Substitutions in a nanobody modelled against acyl carrier protein

The nanobody covers a largely helical surface of acyl carrier protein. A helix with exposed hydrophobic side chains runs through the middle, with acidic residues toward one end and a short basic stretch to one side. The structures here are computed, and every change in binding is a prediction, not a measurement.

Target sequence: MPETIEERVLKVIAKTQRIPVETVTPQSSFEELGIDSMDSINILFDLESEFEVEIDDEQARHIRYVHEMIAGVTKLLEAKEKASQES

Starting nanobody: QVQLVESGGGLVQAGGSLRLSCTASGYSFIFRIMAWYRQAPGKERELVAAINSKGRAWYADSVKGRFTISRDNTKNTVSLQMDSLKPEDTAVYYCNAVTESPSGYGYDNFWGQGTQVTVSS

A model of the two together, with the target as the first chain:
């Protein structure tokens, strides 16, 4: 079974933070997970590579919860898919 | 022995420009991320700009539009072009380089000794 967007985002965060993936949930805050500025940038870059998308720096700066990252990635992938279908 | 050596710091008047450079020696692979941090007296060290191996750059809000980070992977060099400098940019600037951890989780960091940038009004 292919992994969901959510599962893939959780794995990227867990890898960057060196924590078990089962401890990262959509409801987790970045503060609870100990994610500092460089951690956030590493996660951003890894998400761009994982999903082959470009994430807006300004919007990413304001994310505080894992579910916000999941929603942002999901929205970017939906926009990418829509663009390719309209060509 | 990975060593990061910064250069290009100094004294400049407000509105001026400086270009910082940092070269890594003792490492023959491409770093995952190279970055610049700064620390002003009495303040915590803050991330200024970061750039990955593909040239994707990130900037702090306080420097966006004024600073440009770039890297040369063939020389393991990262540069920071600093334009429209303000007295608030006065700090010690540190070069940082990041590799994947051998464990497969997280990353390893290397740091330079820092270079002083002083912007006079």

Numbering runs sequentially along each chain and follows no antibody convention. The target's central helix presents M38, I41, N42, F45 and D46. Its E48 and D57 lie by the nanobody's CDR2, and its K15 and R18 by CDR3. Each round makes one substitution in the nanobody and compares the result with the running best, initially the starting design.

Round 1 tries R56M in CDR2, and predicted affinity is far lower. The arginine lies against the target's F45 and E48, forms salt bridges with E48 and D57, and hydrogen bonds to the backbone of I55. With methionine, the complex cannot be modelled reliably. Methionine is long and flexible but uncharged, which suggests that this acidic site needs arginine's polar tip.

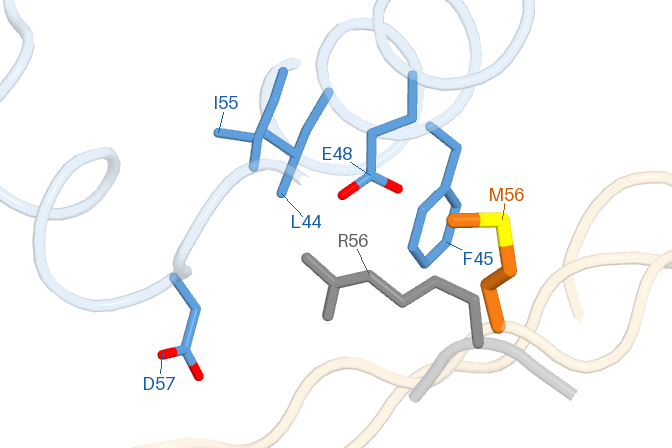
R56M is shown with the old side chain in gray, the new one in orange, and target residues including F45, E48, I55 and D57 in blue. Dashes in these pictures mark polar contacts in a single prediction; the text follows the consensus of the predictions, so the two can differ.

In round 2, Y105E in CDR3 leaves predicted affinity about the same. The tyrosine rests against the target's R18 and hydrogen bonds to it through its own backbone. Glutamate might seem a natural partner for arginine, but it only grazes R18, and the salt bridge from the nanobody's K64 to the target's E58 also goes. Neither loss seems to cost much. The tyrosine stays.

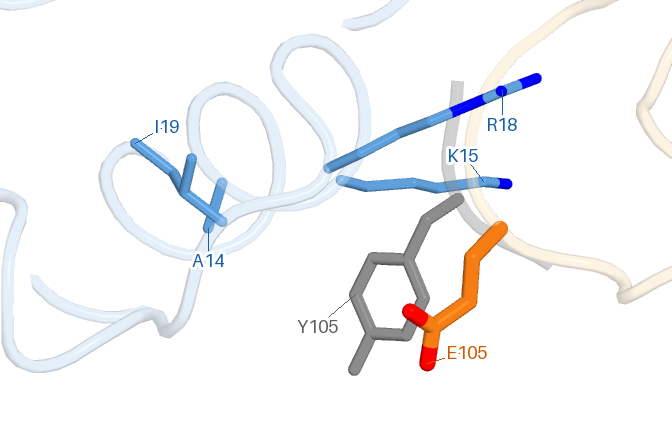
Y105E is shown beside the target's A14, K15, R18 and I19.

Round 3 brings W58M in CDR2, with lower predicted affinity. Tryptophan spreads across the target's I41, F45, D57 and R61. Methionine keeps I41 and F45 and reaches L44, but leaves D57 and R61, while the nanobody's D61 stops leaning on R61. A thin, flexible chain may cover the polar rim of this patch less well.

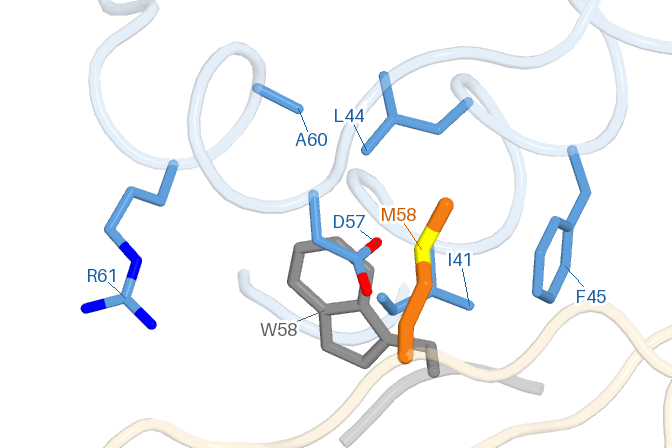
W58M is shown among the target's I41, L44, F45, D57 and R61.

With W58Y in round 4, predicted affinity is essentially unchanged. Tyrosine retains the target's I41, F45 and D57, adds L44, and hydrogen bonds to R61. Elsewhere, the nanobody's W111 replaces its L47 against the target's M38, and the K64 salt bridge to E58 is lost. A ring with a polar tip seems a fair stand-in, but with no net gain it is not kept.

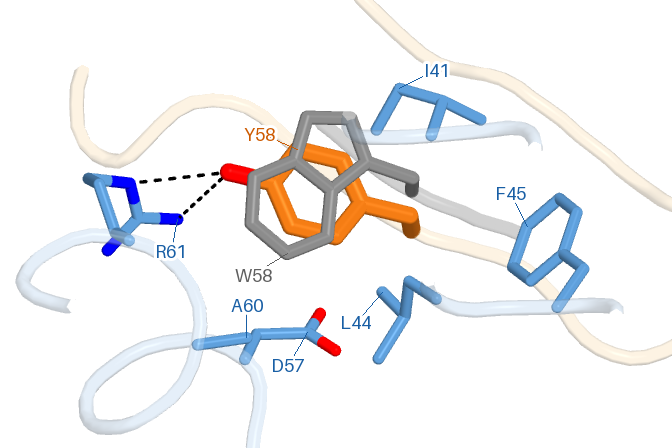
W58Y is shown with the target's I41, L44, F45, D57 and R61.

Round 5 tests W58I, and predicted affinity holds roughly level. Isoleucine meets the target's I41, F45 and D57, though not R61. The nanobody's R56 moves its D57 salt bridge to E54, K64 picks up D57, and L47 leaves M38. An aromatic ring is apparently dispensable in this setting, perhaps because the neighbours adjust. The starting design remains the running best.

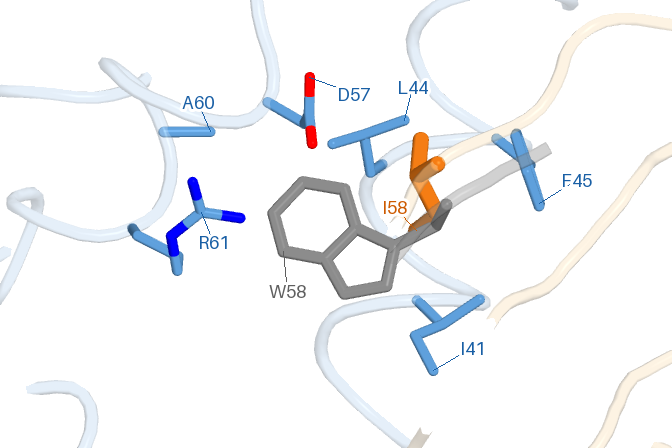
W58I is shown near the target's I41, F45, D57 and R61.

Round 6 puts R32H into CDR1, and predicted affinity is higher. Arginine forms a salt bridge with the target's D46, whereas histidine hydrogen bonds to both D46 and N42. These sit a turn apart on the helix, and a compact ring that can donate and accept hydrogen bonds plausibly fits them better than a long charged chain. H32 joins the running best.

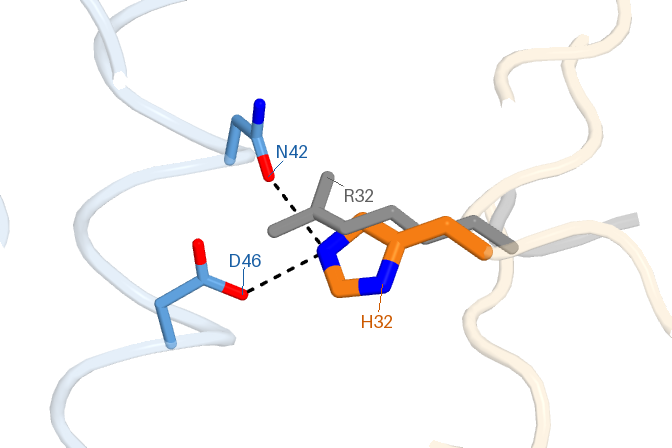
R32H is shown beside the target's N42 and D46.

For S28T in CDR1, in round 7, predicted affinity hardly moves. Neither serine nor threonine makes a lasting contact with the target, so the extra methyl group presumably has nothing to act on. Serine is retained.

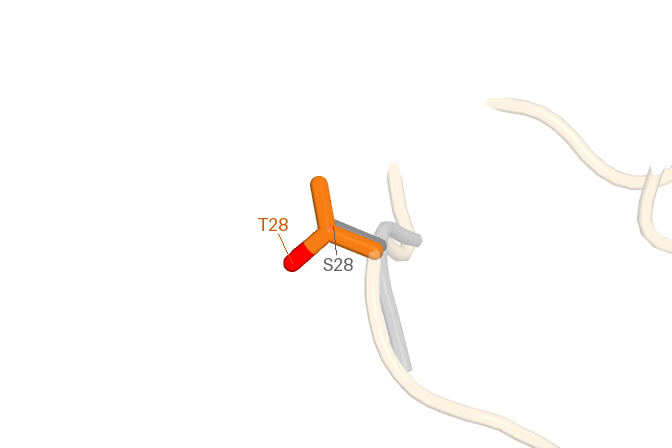
S28T is shown with no target residue close enough to be drawn.

Round 8 returns to W58I, now alongside H32, and predicted affinity is lower. Both side chains meet the target's I41, F45 and D57, so the local contacts do not explain the result. Elsewhere, the nanobody's A50 gains F45 and R56 gains E54, but H32 loses its hydrogen bond to N42, and I33 and L47 leave M38. The smaller residue may shift the interface in a way this version tolerates less well. A substitution that is neutral in one background need not be in another, and W58 stays.

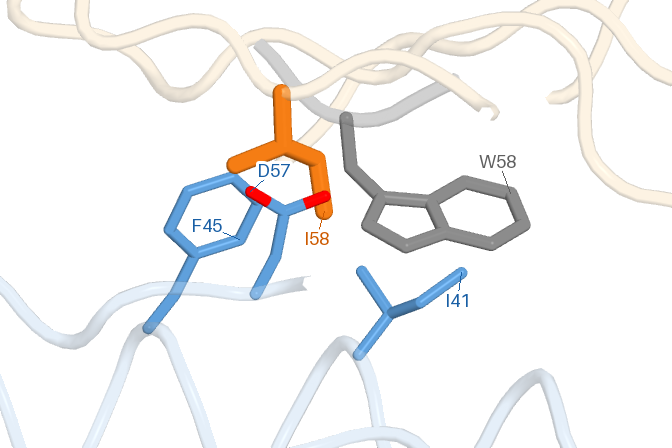
W58I is shown with the target's I41, F45 and D57.

R56F follows in round 9 and makes predicted affinity much lower. As with methionine, no dependable bound structure emerges. Phenylalanine could in principle lie against the target's F45, but it cannot reproduce arginine's salt bridges to E48 and D57 or its hydrogen bond to the I55 backbone. Both replacements point to those polar interactions as an anchor.

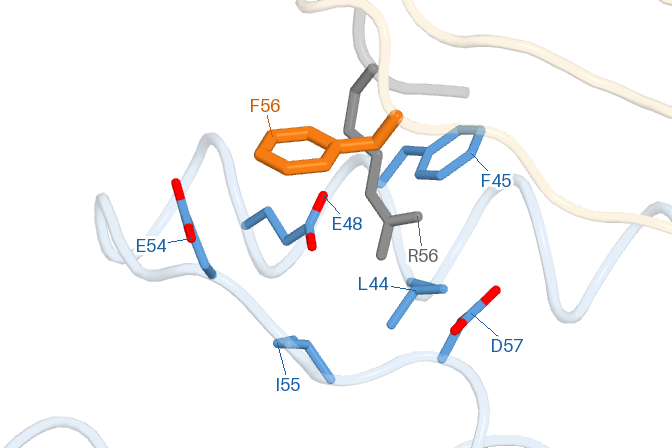
R56F is shown near the target's F45, E48, I55 and D57.

In round 10, D108F in CDR3 gives lower predicted affinity. Aspartate forms a salt bridge with the target's R18, while phenylalanine finds no stable partner. The hydrogen bond from the nanobody's H32 to N42 also disappears. The likely cost is a charge pair given up for a hydrophobic ring that buries nothing on the target.

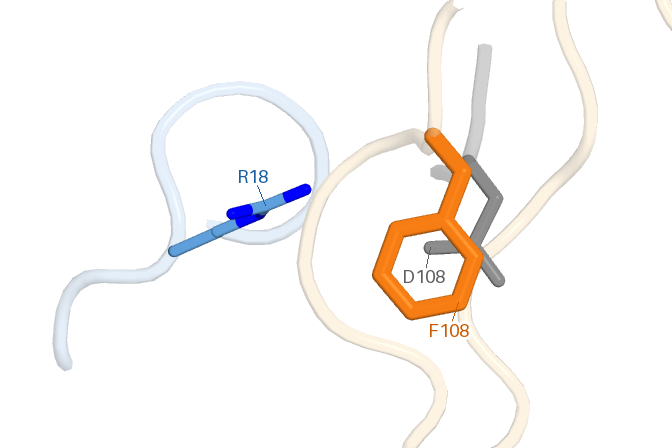
D108F is shown beside the target's R18.

Round 11 introduces N52F in CDR2, and predicted affinity is far lower. Asparagine sits against the target's F45, and with phenylalanine the nanobody has no reliably predicted placement. Since the nanobody's I33, R56 and W58 already surround F45, there may simply be no room for another ring, although there are no new contacts to confirm this.

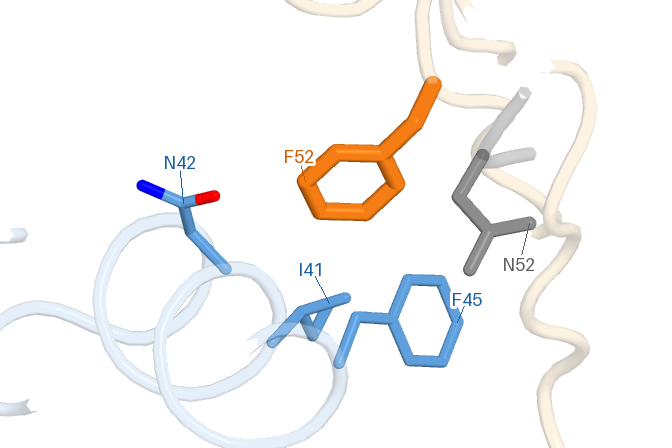
N52F is shown near the target's I41, N42 and F45.

With N109Q in CDR3, round 12 yields higher predicted affinity. Asparagine has no persistent contact with the target, and glutamine, one methylene longer, just brushes M38. So light a contact hardly explains the gain; the longer amide may also suit the shape of the loop. Q109 is carried forward with H32.

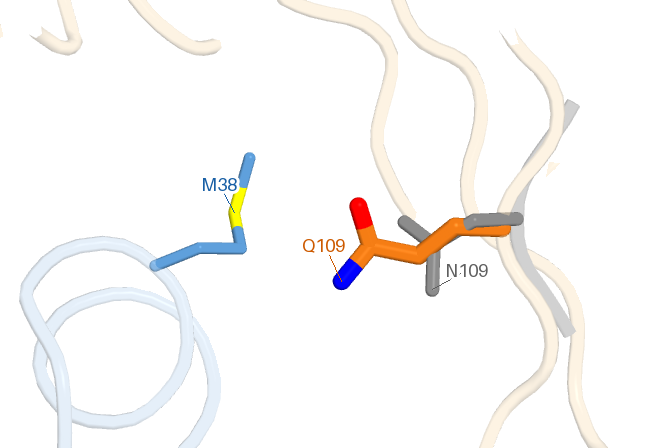
N109Q is shown beside the target's M38.

Round 13 makes N96I at the base of CDR3, and predicted affinity is much higher. Asparagine only skims the target's M38, whereas isoleucine nestles against it. Replacing an amide with a branched hydrocarbon probably gives the methionine a better hydrophobic seat. The nanobody's I33 leaves M38, but its Y105 gains contact with K15 and a hydrogen bond to the A14 backbone, so the loop may also settle more closely. I96 enters the running best.

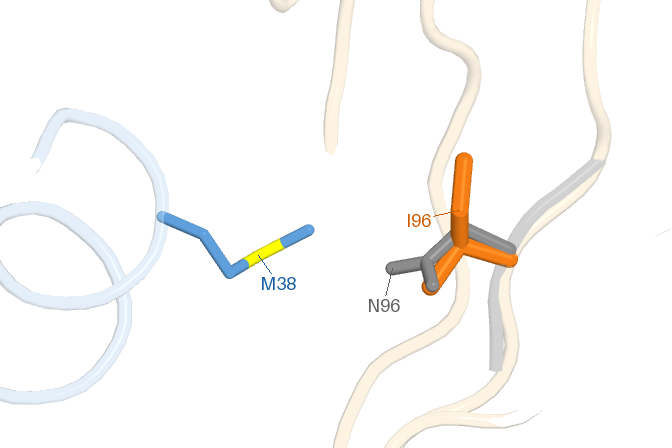
N96I is shown with the target's M38.

Round 14 tries E100Y in CDR3, and predicted affinity comes out far lower. Glutamate forms a salt bridge with the target's K15, while tyrosine makes only a glancing contact with D46. The nanobody's Y107 also leaves K15, and the hydrogen bonds from Y105 to A14 and from H32 to N42 are lost. New framework contacts with the target's E58 and R61 do not compensate. The salt bridge probably helps hold the loop in place, and E100 stays.

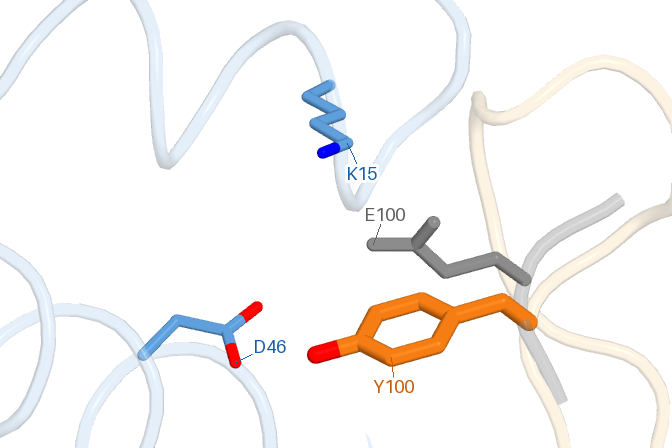
E100Y is shown near the target's K15 and D46.

In round 15, Q109I results in much lower predicted affinity. Isoleucine, like glutamine, only brushes the target's M38. The differences lie elsewhere: the nanobody's Y37 leaves M38, H32 loses N42, and Y105 loses its hydrogen bond to A14. Branching close to the backbone may disturb CDR3, which glutamine seems to suit best of the residues tried here. Being near M38 is not enough to make a hydrophobic residue useful, and Q109 remains.

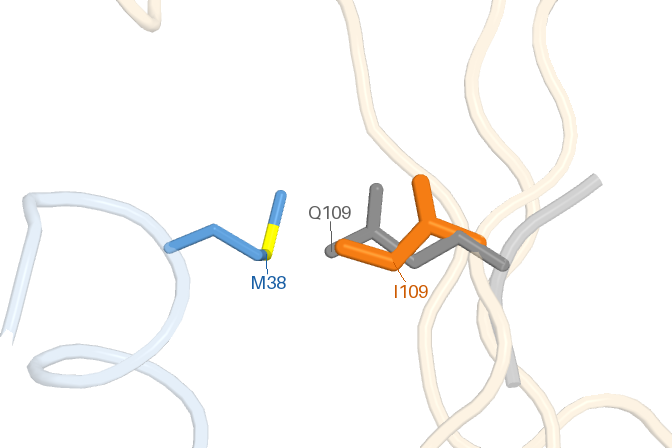
Q109I is shown beside the target's M38.

Y105G, in round 16, leaves predicted affinity about where it is. The tyrosine now lies along the target's A14, K15, R18 and I19 and hydrogen bonds to the backbones of A14 and I19. Glycine merely skims K15 and R18, and the nanobody's G106 loses its backbone hydrogen bond to K15. The contacts would suggest a penalty, yet, as with glutamate, none is evident. This side chain apparently contributes less than its footprint implies, though it stays in the running best.

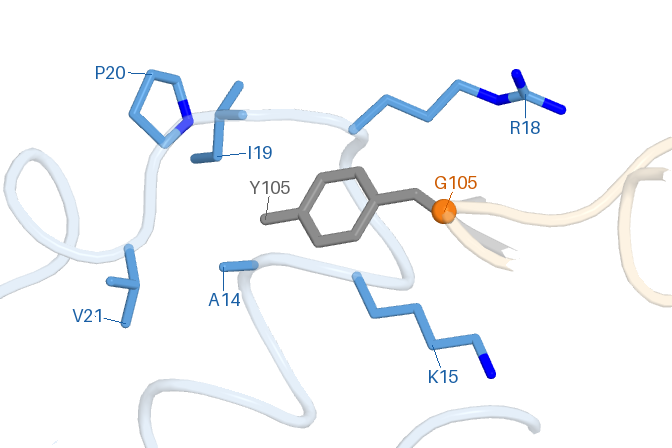
Y105G is shown with the target's A14, K15, R18 and I19.

Round 17 tests D108R, and predicted affinity is far lower. The salt bridge to the target's R18 gives way to a marginal contact between positive side chains. The nanobody's Y105 also loses its hydrogen bond to A14, and its K64 comes close to the target's like-charged R61. Together with D108F, this suggests that removing the negative charge is costly and reversing it more so. D108 is kept.

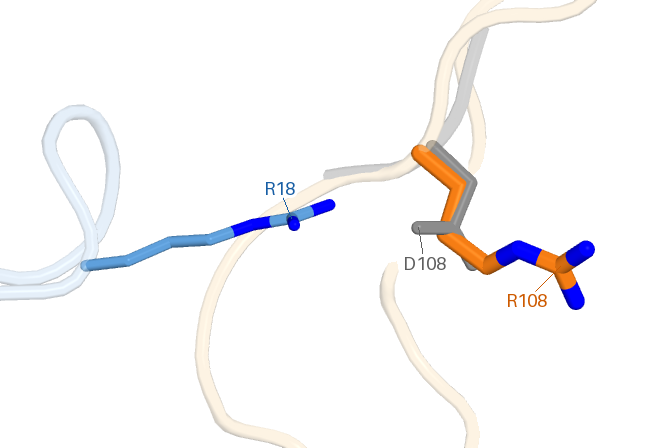
D108R is shown beside the target's R18.

The best design overall carries R32H, N96I and N109Q. Its predicted affinity is far higher than that of the starting nanobody, and its interface is modelled with confidence.

Final nanobody: QVQLVESGGGLVQAGGSLRLSCTASGYSFIFHIMAWYRQAPGKERELVAAINSKGRAWYADSVKGRFTISRDNTKNTVSLQMDSLKPEDTAVYYCIAVTESPSGYGYDQFWGQGTQVTVSS

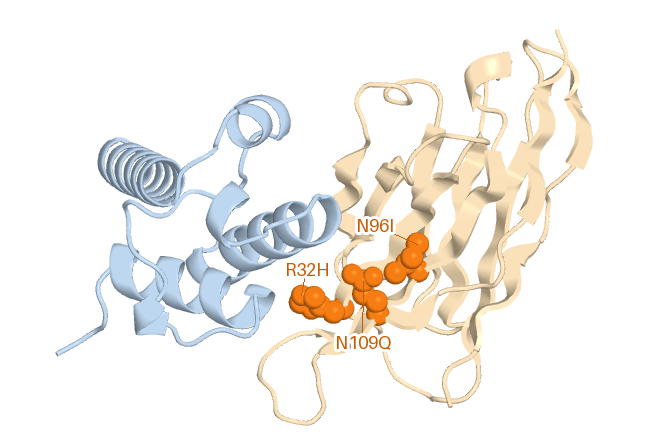
The whole final complex is shown with the target in pale blue, the nanobody in pale orange, and the side chains that differ from the start as orange spheres.

The predictions favor a binder that covers the target's hydrophobic helix and matches the charges on either side. The target's M38 is best served by close nonpolar packing, here from the nanobody's I96 together with Y37, L47 and V98. The target's I41 and F45 suit a broad side chain at nanobody position 58, where tryptophan is the safest choice, tyrosine is comparable in the starting background, and isoleucine depends on context. Its N42 and D46 favor a compact hydrogen-bonding residue, histidine, at position 32. On the flanks, the target's E48 and D57 call for arginine at 56, and its K15 and R18 for acidic residues at 100 and 108.

Glutamine is preferred at nanobody position 109, for reasons the contacts leave unclear, while 28 and 105 tolerate the substitutions tried. The predictions argue against replacing the charged anchors with hydrophobic residues, facing the target's R18 with a positive charge at 108, putting a bulky ring at 52, or placing methionine at 58 or isoleucine at 109. Added hydrophobicity is favored where it actually packs against the target and costs no important polar interaction.